Shaping a nanobody against a Mesomycoplasma DUF1934 protein

The surface covered by this nanobody, on a DUF1934 domain-containing protein from Mesomycoplasma, was built mainly from strands, with exposed hydrophobic side chains lying among polar and charged ones.

Target sequence: MKVKFFSGINLDSKIEKIIEFISPITVTKEKINNSEMLVYETLNPENNTMIRLEILDENLTVFSGENTLFFELNKEVDNVFFNNGTEVMVSTFLKKFEHSSNLILLEYDLFLKGNNNNNNNNKIATYITNMELIND

Starting nanobody: QLQLVETGGGLVKPGGSLRLSCVVSGFPLLAFKLAWVRQAPGKELEWVSDIVLIGDSTYYADSVKGRFTISTDNAKNTLYLQMSSLKPEDTAVYYCARNHVFDDSDIVYWGQGTQVTVSS

In silico complex, binder last:
């Protein structure tokens, strides 16, 4: 199975590409209590970075290089982002999540934490991740 | 519309100072790494300095460390390069550039450049 992976920044009505690749992807299932976790793993061939997505109900965890981001649909979730070894306190807000046999789509906001004066001024960007799953 | 517009270049004597400005628009500054690069006559592009607003990190090439200071004014969407103790070797076209903070690839967008000439 292969994935067509796309990630970009949503700039109003246009999307600016950050990353796009086609790579082999593995899908496994793990049983956790009364629920089933789906685990997707692929490799970005351009920089040799492993990408792992864990889906448990409406909770998502994305591993990419040094970073791990936690998401919960329609909820602000506290996270730590690493930039070249520097920790930055951020939060995620997953606005849209689609998951089917051939598509995984995330749309989320990322916010910088530590500004107590105005939460709307802390938005880093809106991101879109699209994973098209190709059997053959 | 995405724009990066450099200003503040000019002619200056050795030992002088100059401040370059880059006004940016069309993208959220926090999501990007902003940089100054330069090209001297007949030379390849040289990375000078960059700043990552998320985490408030600044970095400099050895050739300019201690003489140049990179900064931003987020309210004005402007990147600055304060240059001091200028040398003839600093003569170049200076470009403002940006790259995604999650992307460690080459610089993707840059402006038209501003000429800096350091001469007696």
């Amino acid at each position: 199975m292969k994935v067509k992976f796309f990630s970009g920044i949503n700039l109003d009505s246009k999307i600016e590409k950050i990353i796009e690749f086609i790579s082999p992807i593995t899908v496994t299932k793990e049983k956790i209590n009364n629920s089933e976790m789906l685990v997707y793993e692929t490799l970005n061939p351009e920089n040799n970075t492993m990408i792992r997505l864990e889906i448990l109900d409406e909770n998502l965890t994305v591993f990419s290089g040094e970073n791990t981001l936690f998401f919960e649909l329609n909820k602000e979730v506290d996270n730590v982002f690493f930039n070249n070894g520097t920790e930055v306190m951020v939060s995620t807000f997953l606005k849209k999540f689609e998951h089917s046999s051939n598509l995984i789509l995330l749309e989320y906001d990322l916010f910088l934490k530590g500004n107590n004066n105005n939460n709307n001024n802390n938005k880093i960007a809106t991101y879109i991740t699209n994973m098209e799953l190709i059997n053959d | 519309q995405l724009q990066l517009v450099e200003t503040g270049g000019g002619l200056v004597k050795p030992g002088g100072s100059l401040r370059l400005s880059c006004v940016v628009s069309g993208f959220p500054l926090l999501a990007f790494k902003l940089a100054w690069v330069r090209q001297a006559p007949g030379k390849e592009l040289e990375w000078v300095s960059d700043i990552v607003l998320i985490g408030d990190s600044t970095y400099y090439a050895d050739s300019v460390k201690g003489r140049f200071t990179i900064s931003t004014d987020n309210a004005k969407n402007t990147l600055y390069l304060q240059m001091s103790s200028l040398k003839p070797e600093d003569t170049a076209v200076y470009y403002c550039a940006r790259n995604h903070v999650f992307d460690d690839s080459d610089i993707v967008y840059w402006g038209q450049g501003t000429q800096v000439t350091v001469s007696s």

However plausible, all structures and binding effects here were computed, and none was measured. Numbering runs sequentially along each chain, without an antibody scheme, and residues belong to the binder unless marked as the target's.

At the start, CDR1 placed Pro28 on target Leu11, Leu30 and Ala31 on target Ile124, and Phe32 on target Ile9. Ile54 of CDR2 sat among target Phe81, Val88, Leu112 and Ile124. In CDR3, Arg98 and His100 engaged target Glu16, while Phe102 lay against target Phe81, Leu110 and Tyr127. Each trial began from the running best, initially this design, and its mutations were carried forward only if the prediction improved.

1. My guess from the modelling was that arginine in place of Pro28, with tryptophan in place of Leu30, weakened binding. The original CDR1 residues had rested on target Leu11 and Ile124, and the variant could not be placed reliably. The larger side chains may have fitted this hydrophobic patch poorly.

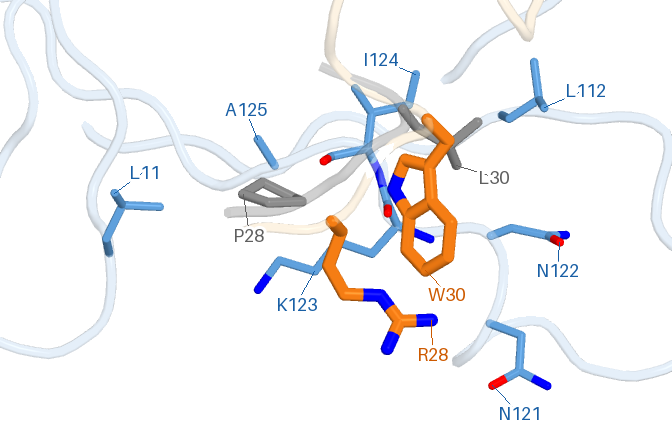
Arginine in place of Pro28 and tryptophan in place of Leu30, overlaid on the earlier pose near target Leu11 and Ile124, with old side chains gray, new ones orange and target residues blue. These views use one predicted model apiece and draw its polar contacts as dashes; the discussion ignores those that don't recur across predictions.

2. So, serine in place of Leu30 and glutamine in place of Ser57, versus the running best: the variant was predicted to bind more weakly. Its position on the target was uncertain. Ser57 in CDR2 had no steady partner, so losing the leucine that covered target Ile124 seemed the likelier cause.

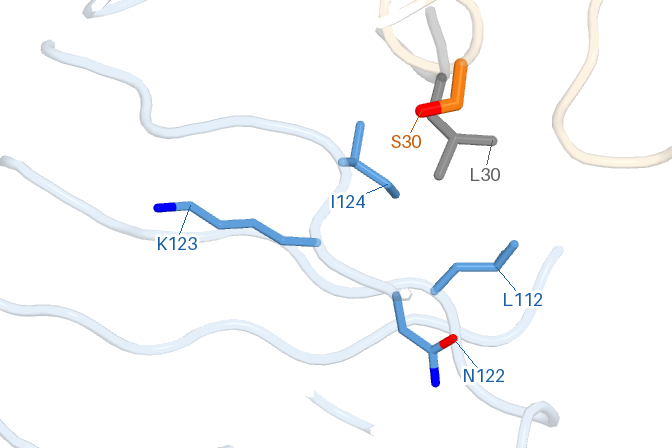
Serine in place of Leu30, overlaid on the earlier pose near target Leu112 and Ile124.

3. Consider alanine in place of Gly26 and phenylalanine in place of Tyr59, which together worsened predicted binding. Gly26 in CDR1 had only grazed target Leu11, as Tyr59 in CDR2 had target Asn84. No dependable complex emerged, and such faint contacts did not explain the loss.

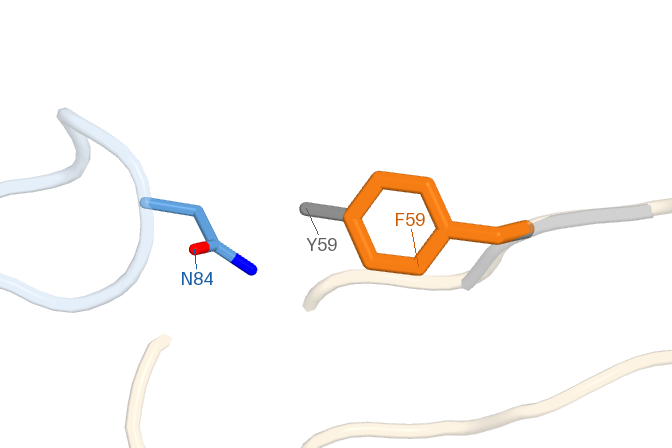
Phenylalanine in place of Tyr59, overlaid on the earlier pose beside target Asn84.

4. A variant with methionine in place of Phe27 and glutamine in place of Arg98 was built from the running best, and was the weaker predicted binder. Phe27 had no stable target contact, whereas Arg98 had formed a salt bridge with target Glu16. The new geometry was unresolved, but neutral glutamine could not have supplied that charge pairing.

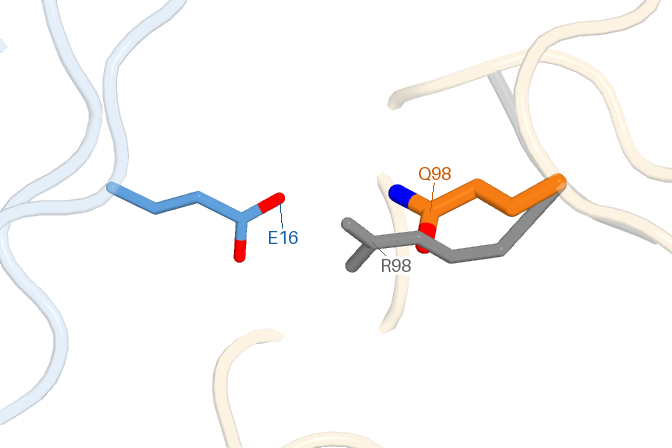
Glutamine in place of Arg98, overlaid on the earlier pose beside target Glu16.

5. Given asparagine in place of Pro28 and proline in place of Ala31, affinity was expected to decrease. The old residues had met target Leu11 and Ile124, and the variant found no convincing placement. Proline restricts the backbone, so moving it along CDR1 may have distorted the loop.

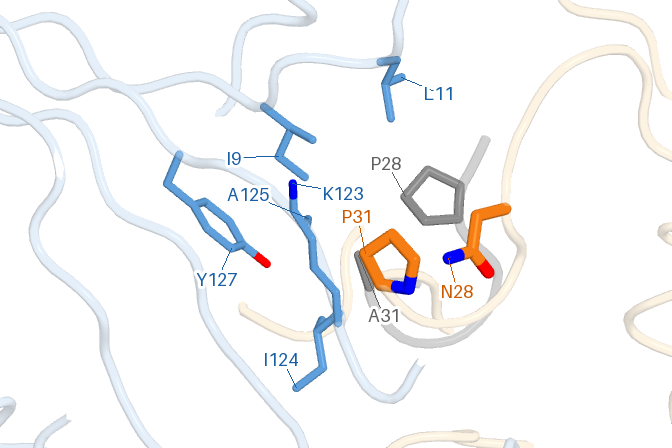
Asparagine in place of Pro28 and proline in place of Ala31, near target Leu11, Lys123 and Ile124.

6. With tryptophan in place of Ala31 and tyrosine in place of His100, computed affinity fell. Ala31 had fitted against target Ile124, while His100 had touched target Ile9 and Ile18 and hydrogen-bonded to target Glu16. Larger rings might have crowded both sites, though no trustworthy structure showed this.

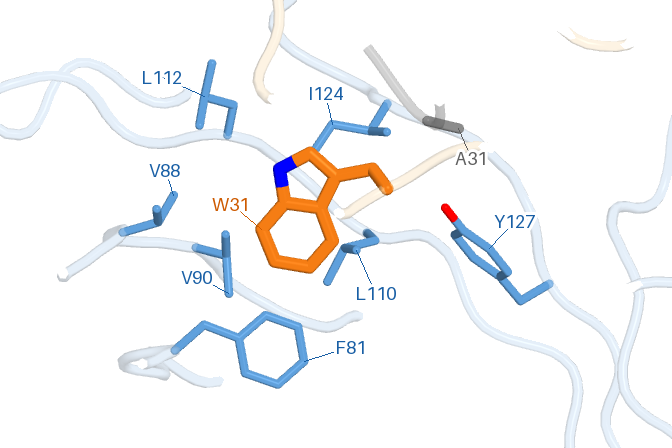
Tryptophan in place of Ala31, near target Phe81, Leu112, Ile124 and Tyr127.

7. My reading of the prediction was that tyrosine in place of Phe27, with arginine in place of Ile54, weakened binding. Phe27 had lacked a steady partner, but Ile54 had nestled among target Phe81, Val88, Leu112 and Ile124. The new arrangement was uncertain; burying a charge in that hydrophobic cluster was probably costly.

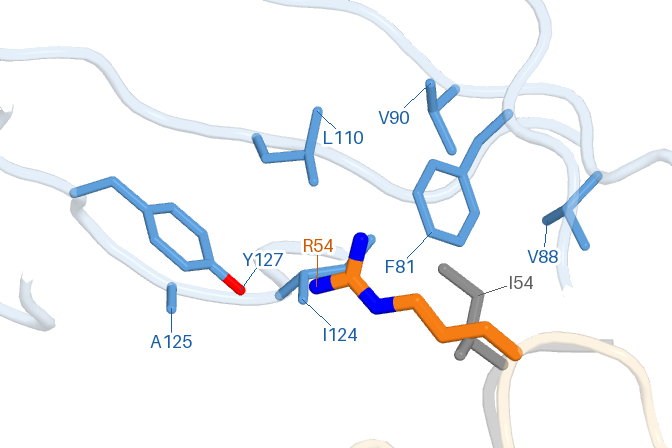
Arginine in place of Ile54, overlaid on the earlier pose near target Phe81, Val88 and Ile124.

8. So, threonine in place of Val52 and alanine in place of Gly55, versus the running best: the variant was predicted to bind tighter, and both CDR2 mutations were kept. Thr52, like valine, only brushed target Asn83. Gly55 had skimmed target Val88, whereas alanine's methyl group settled on target Thr86. That contact may have helped, although Pro28 lost its packing on target Leu11, and Ile54 its packing on target Val88.

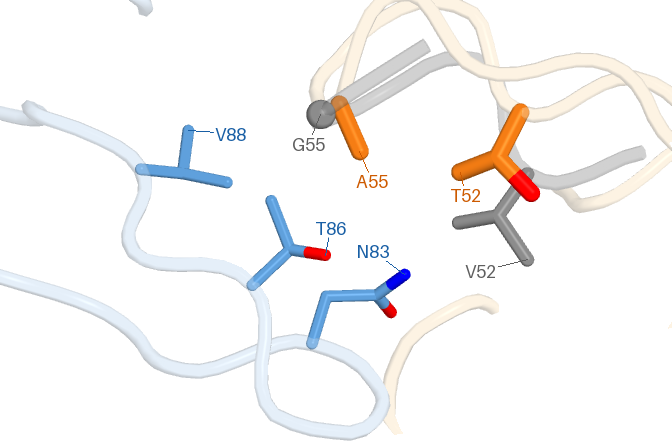
Threonine in place of Val52 and alanine in place of Gly55, near target Asn83, Thr86 and Val88.

9. Consider leucine in place of Ile54 and tryptophan in place of Val101, which greatly worsened predicted binding. Trp101 in CDR3 pressed on target Phe81 and Asn83, which valine had hardly reached, while position 54 traded target Phe81 for target Val88. The binder shifted, losing the hydrogen bond from His100 to target Glu16 and packing on target Thr86 and Leu110. Local gains apparently came at the expense of the overall fit.

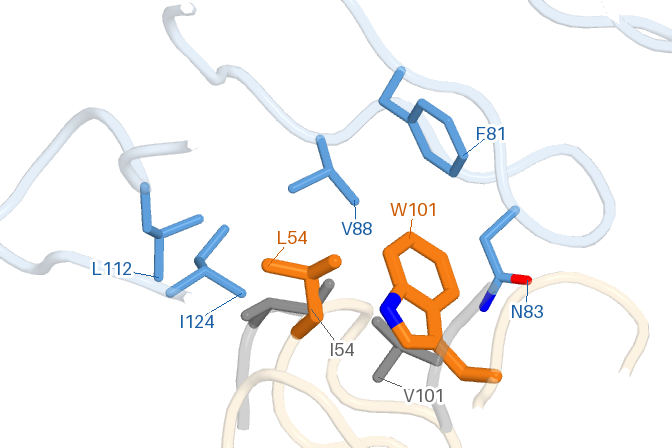
Leucine in place of Ile54 and tryptophan in place of Val101, near target Phe81, Asn83 and Val88.

10. A variant with asparagine in place of Pro28 and leucine in place of Val101 was the stronger predicted binder, and became the running best. Asn28 replaced proline's glancing contacts with a hydrogen bond to the backbone of target Lys123, and Leu101 extended valine's light touch to target Ile124 and Tyr127. Ile54 gained packing on target Leu112 and Tyr109 on target Glu16, while Leu30 lost it on target Ile124. Since trial 5 also carried Asn28, Pro31 now looked the likelier problem there.

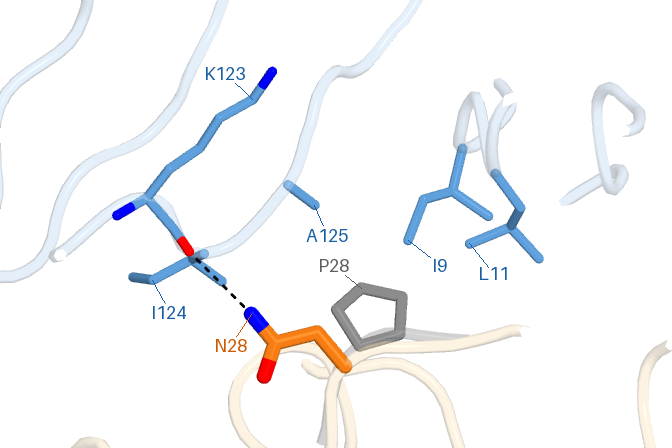
Asparagine in place of Pro28, near target Leu11, Lys123 and Ile124.

11. Given methionine in place of Gly26 and tyrosine in place of Ala55, affinity was expected to decrease. Met26 lost glycine's faint contact with target Leu11. Tyr55 lay against target Asn83 and Val88, which alanine had only brushed, and Leu30 and His100 gained packing too. The contacts therefore left the decline unexplained.

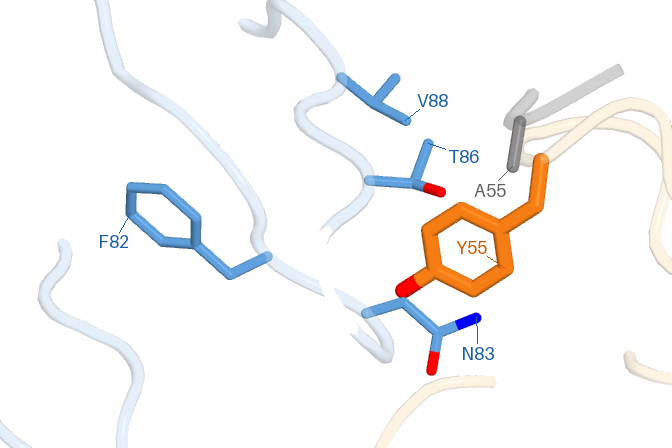
Tyrosine in place of Ala55, near target Asn83, Thr86 and Val88.

12. With glutamate in place of Ile54 and aspartate in place of Ser57, computed affinity fell sharply. No reliable binding mode was found. Ser57 had scarcely met target Asn83, so suspicion fell on position 54, where the target's hydrophobic cluster presumably suited a negative charge no better than a positive one.

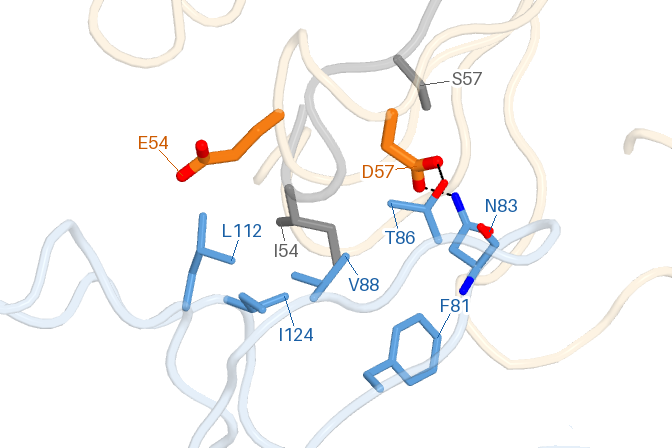
Glutamate in place of Ile54 and aspartate in place of Ser57, near target Phe81, Asn83 and Val88.

13. My guess from the modelling was that methionine in place of His100, with tryptophan in place of Asp104, weakened binding greatly. In the running best, His100 lay against target Glu16 and Ile18, while Asp104 rested on target Ile19 and hydrogen-bonded to target Ser64. The variant's placement was doubtful, but tryptophan seemed unlikely to reproduce that compact polar contact in CDR3.

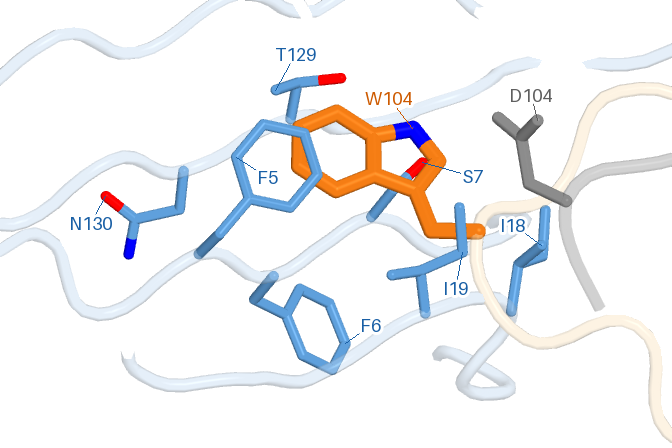
Tryptophan in place of Asp104, overlaid on the earlier pose near target Phe5, Ile18 and Ile19.

14. So, glutamate in place of Lys33 and threonine in place of Ser57, versus the running best: the variant was predicted to bind tighter, and both mutations were kept. Both old residues had grazed target Asn83; now Glu33 in CDR1 grazed target Asn84, and Thr57 target Thr86. The backbone of Leu101 gained a hydrogen bond to target Asn83, suggesting an indirect benefit through the seating of CDR3.

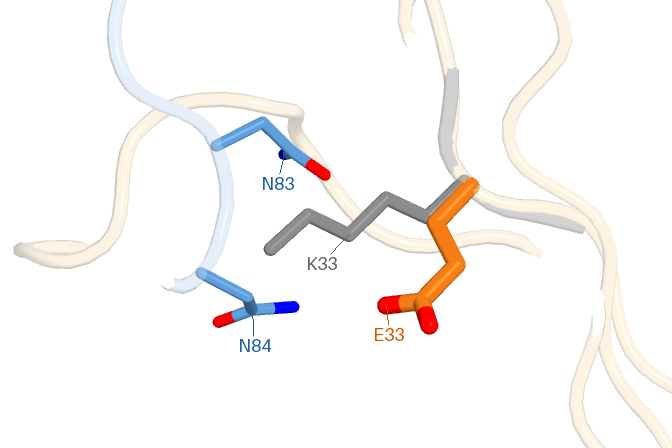
Glutamate in place of Lys33, near target Asn83 and Asn84.

15. Consider valine in place of Ile54 and proline in place of Asp104, which worsened predicted binding. The shorter valine held target Leu112 and Ile124 but gave up target Phe81 and Val88. Pro104 exchanged aspartate's contacts for a backbone hydrogen bond to target Asn47 and packing on target Thr49, while Ser105 lost its hold on target Ile18. New packing elsewhere apparently did not compensate.

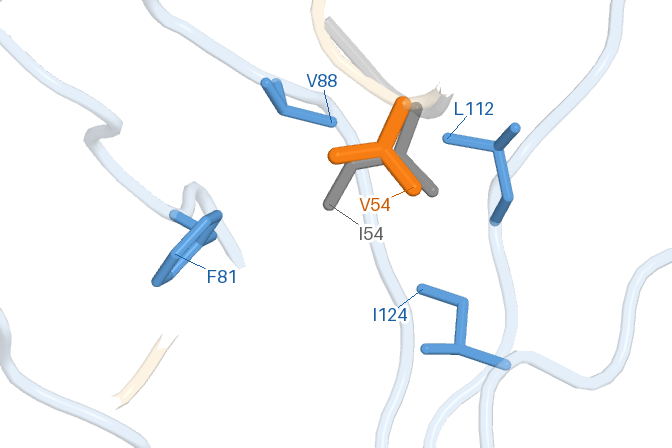
Valine in place of Ile54, near target Phe81, Val88, Leu112 and Ile124.

16. A variant with lysine in place of Glu33 and isoleucine in place of Leu101 was built from the running best, and was by far the weaker predicted binder. The restored lysine lost the light contact with target Asn84. Ile101 lacked leucine's packing on target Phe81 and its backbone hydrogen bond to target Asn83. Branching nearer the backbone may have hindered both, though the charge reversal could also have mattered.

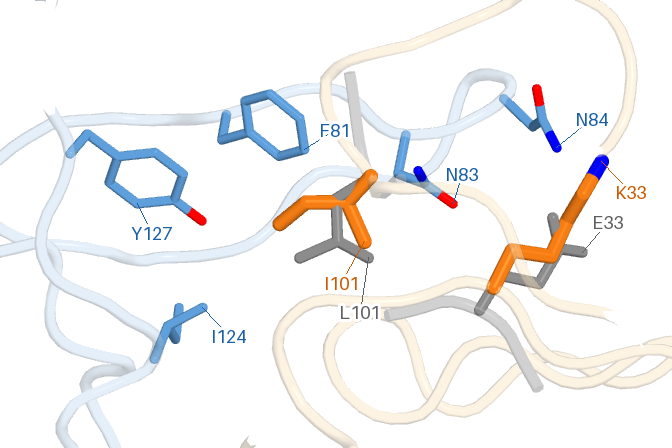
Lysine in place of Glu33 and isoleucine in place of Leu101, near target Phe81, Asn83 and Asn84.

17. Given tyrosine in place of Asn28 and leucine in place of Asp104, affinity was expected to drop steeply. The complex could not be modelled with confidence. The old residues had hydrogen-bonded to the backbone of target Lys123 and to target Ser64, respectively. Leucine's side chain cannot make such bonds, and tyrosine was probably too long to stand in for asparagine.

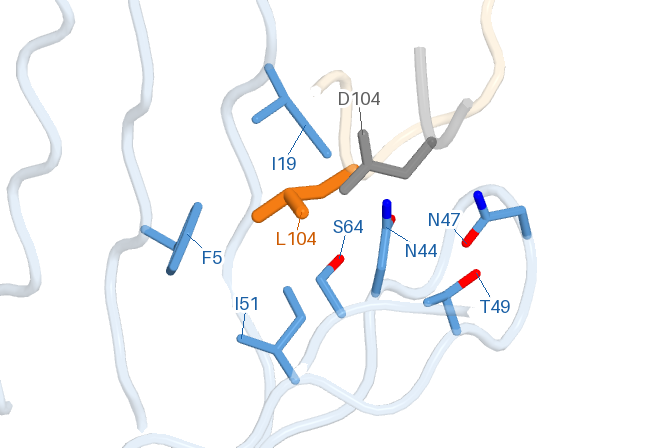
Leucine in place of Asp104, near target Ile19, Thr49 and Ser64.

18. With glycine in place of Asp103 and proline in place of Asp104, computed affinity fell. Glycine removed a likely repulsion from target Glu66 but hardly touched target Ile18. Pro104 sat on target Ile19 and Thr49 without the bond to target Ser64, and among other rearrangements Leu101 lost its packing on target Phe81. Any electrostatic relief seemed to be outweighed.

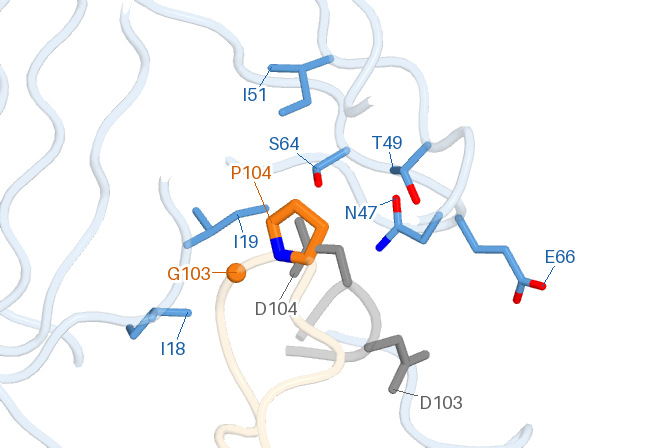
Glycine in place of Asp103 and proline in place of Asp104, near target Ile19, Ser64 and Glu66.

The overall best came from trial 14 and carried Asn28, Glu33, Thr52, Ala55, Thr57 and Leu101. It was predicted to bind far better than the start, with a confidently modelled interface.

Final nanobody: QLQLVETGGGLVKPGGSLRLSCVVSGFNLLAFELAWVRQAPGKELEWVSDITLIADTTYYADSVKGRFTISTDNAKNTLYLQMSSLKPEDTAVYYCARNHLFDDSDIVYWGQGTQVTVSS

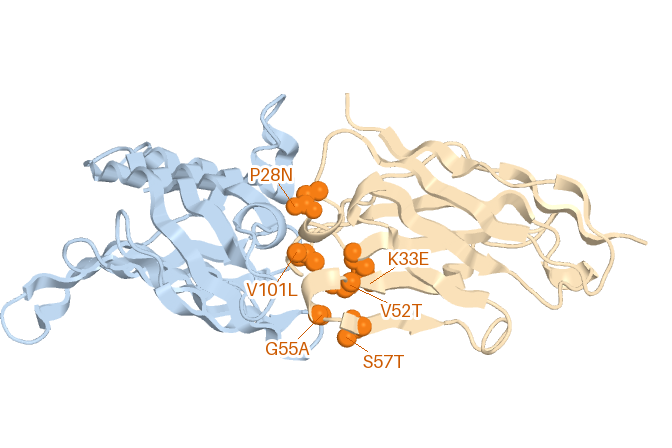
The whole final complex, with the target pale blue, the binder pale orange and side chains differing from the start as orange spheres.

The predictions favored a closely fitted hydrophobic centre: Ile54 among target Phe81, Val88, Leu112 and Ile124, Leu101 and aromatic Phe102 on target Phe81, small Ala31 on target Ile124, and Phe32 on target Ile9. Around it they favored a positive Arg98 facing target Glu16, a small Ala55 on target Thr86, and short hydrogen-bonding side chains, with Asn28 reaching the backbone of target Lys123, Asp104 reaching target Ser64, and Ser105 the backbone of target Ile18.

Because mutations came in pairs, each positional preference remained an inference. With that caution, the predictions argued against charge or altered shape at position 54, tryptophan or isoleucine at 101, large rings at 31 and 55, and giving up Arg98, His100 or Asp104.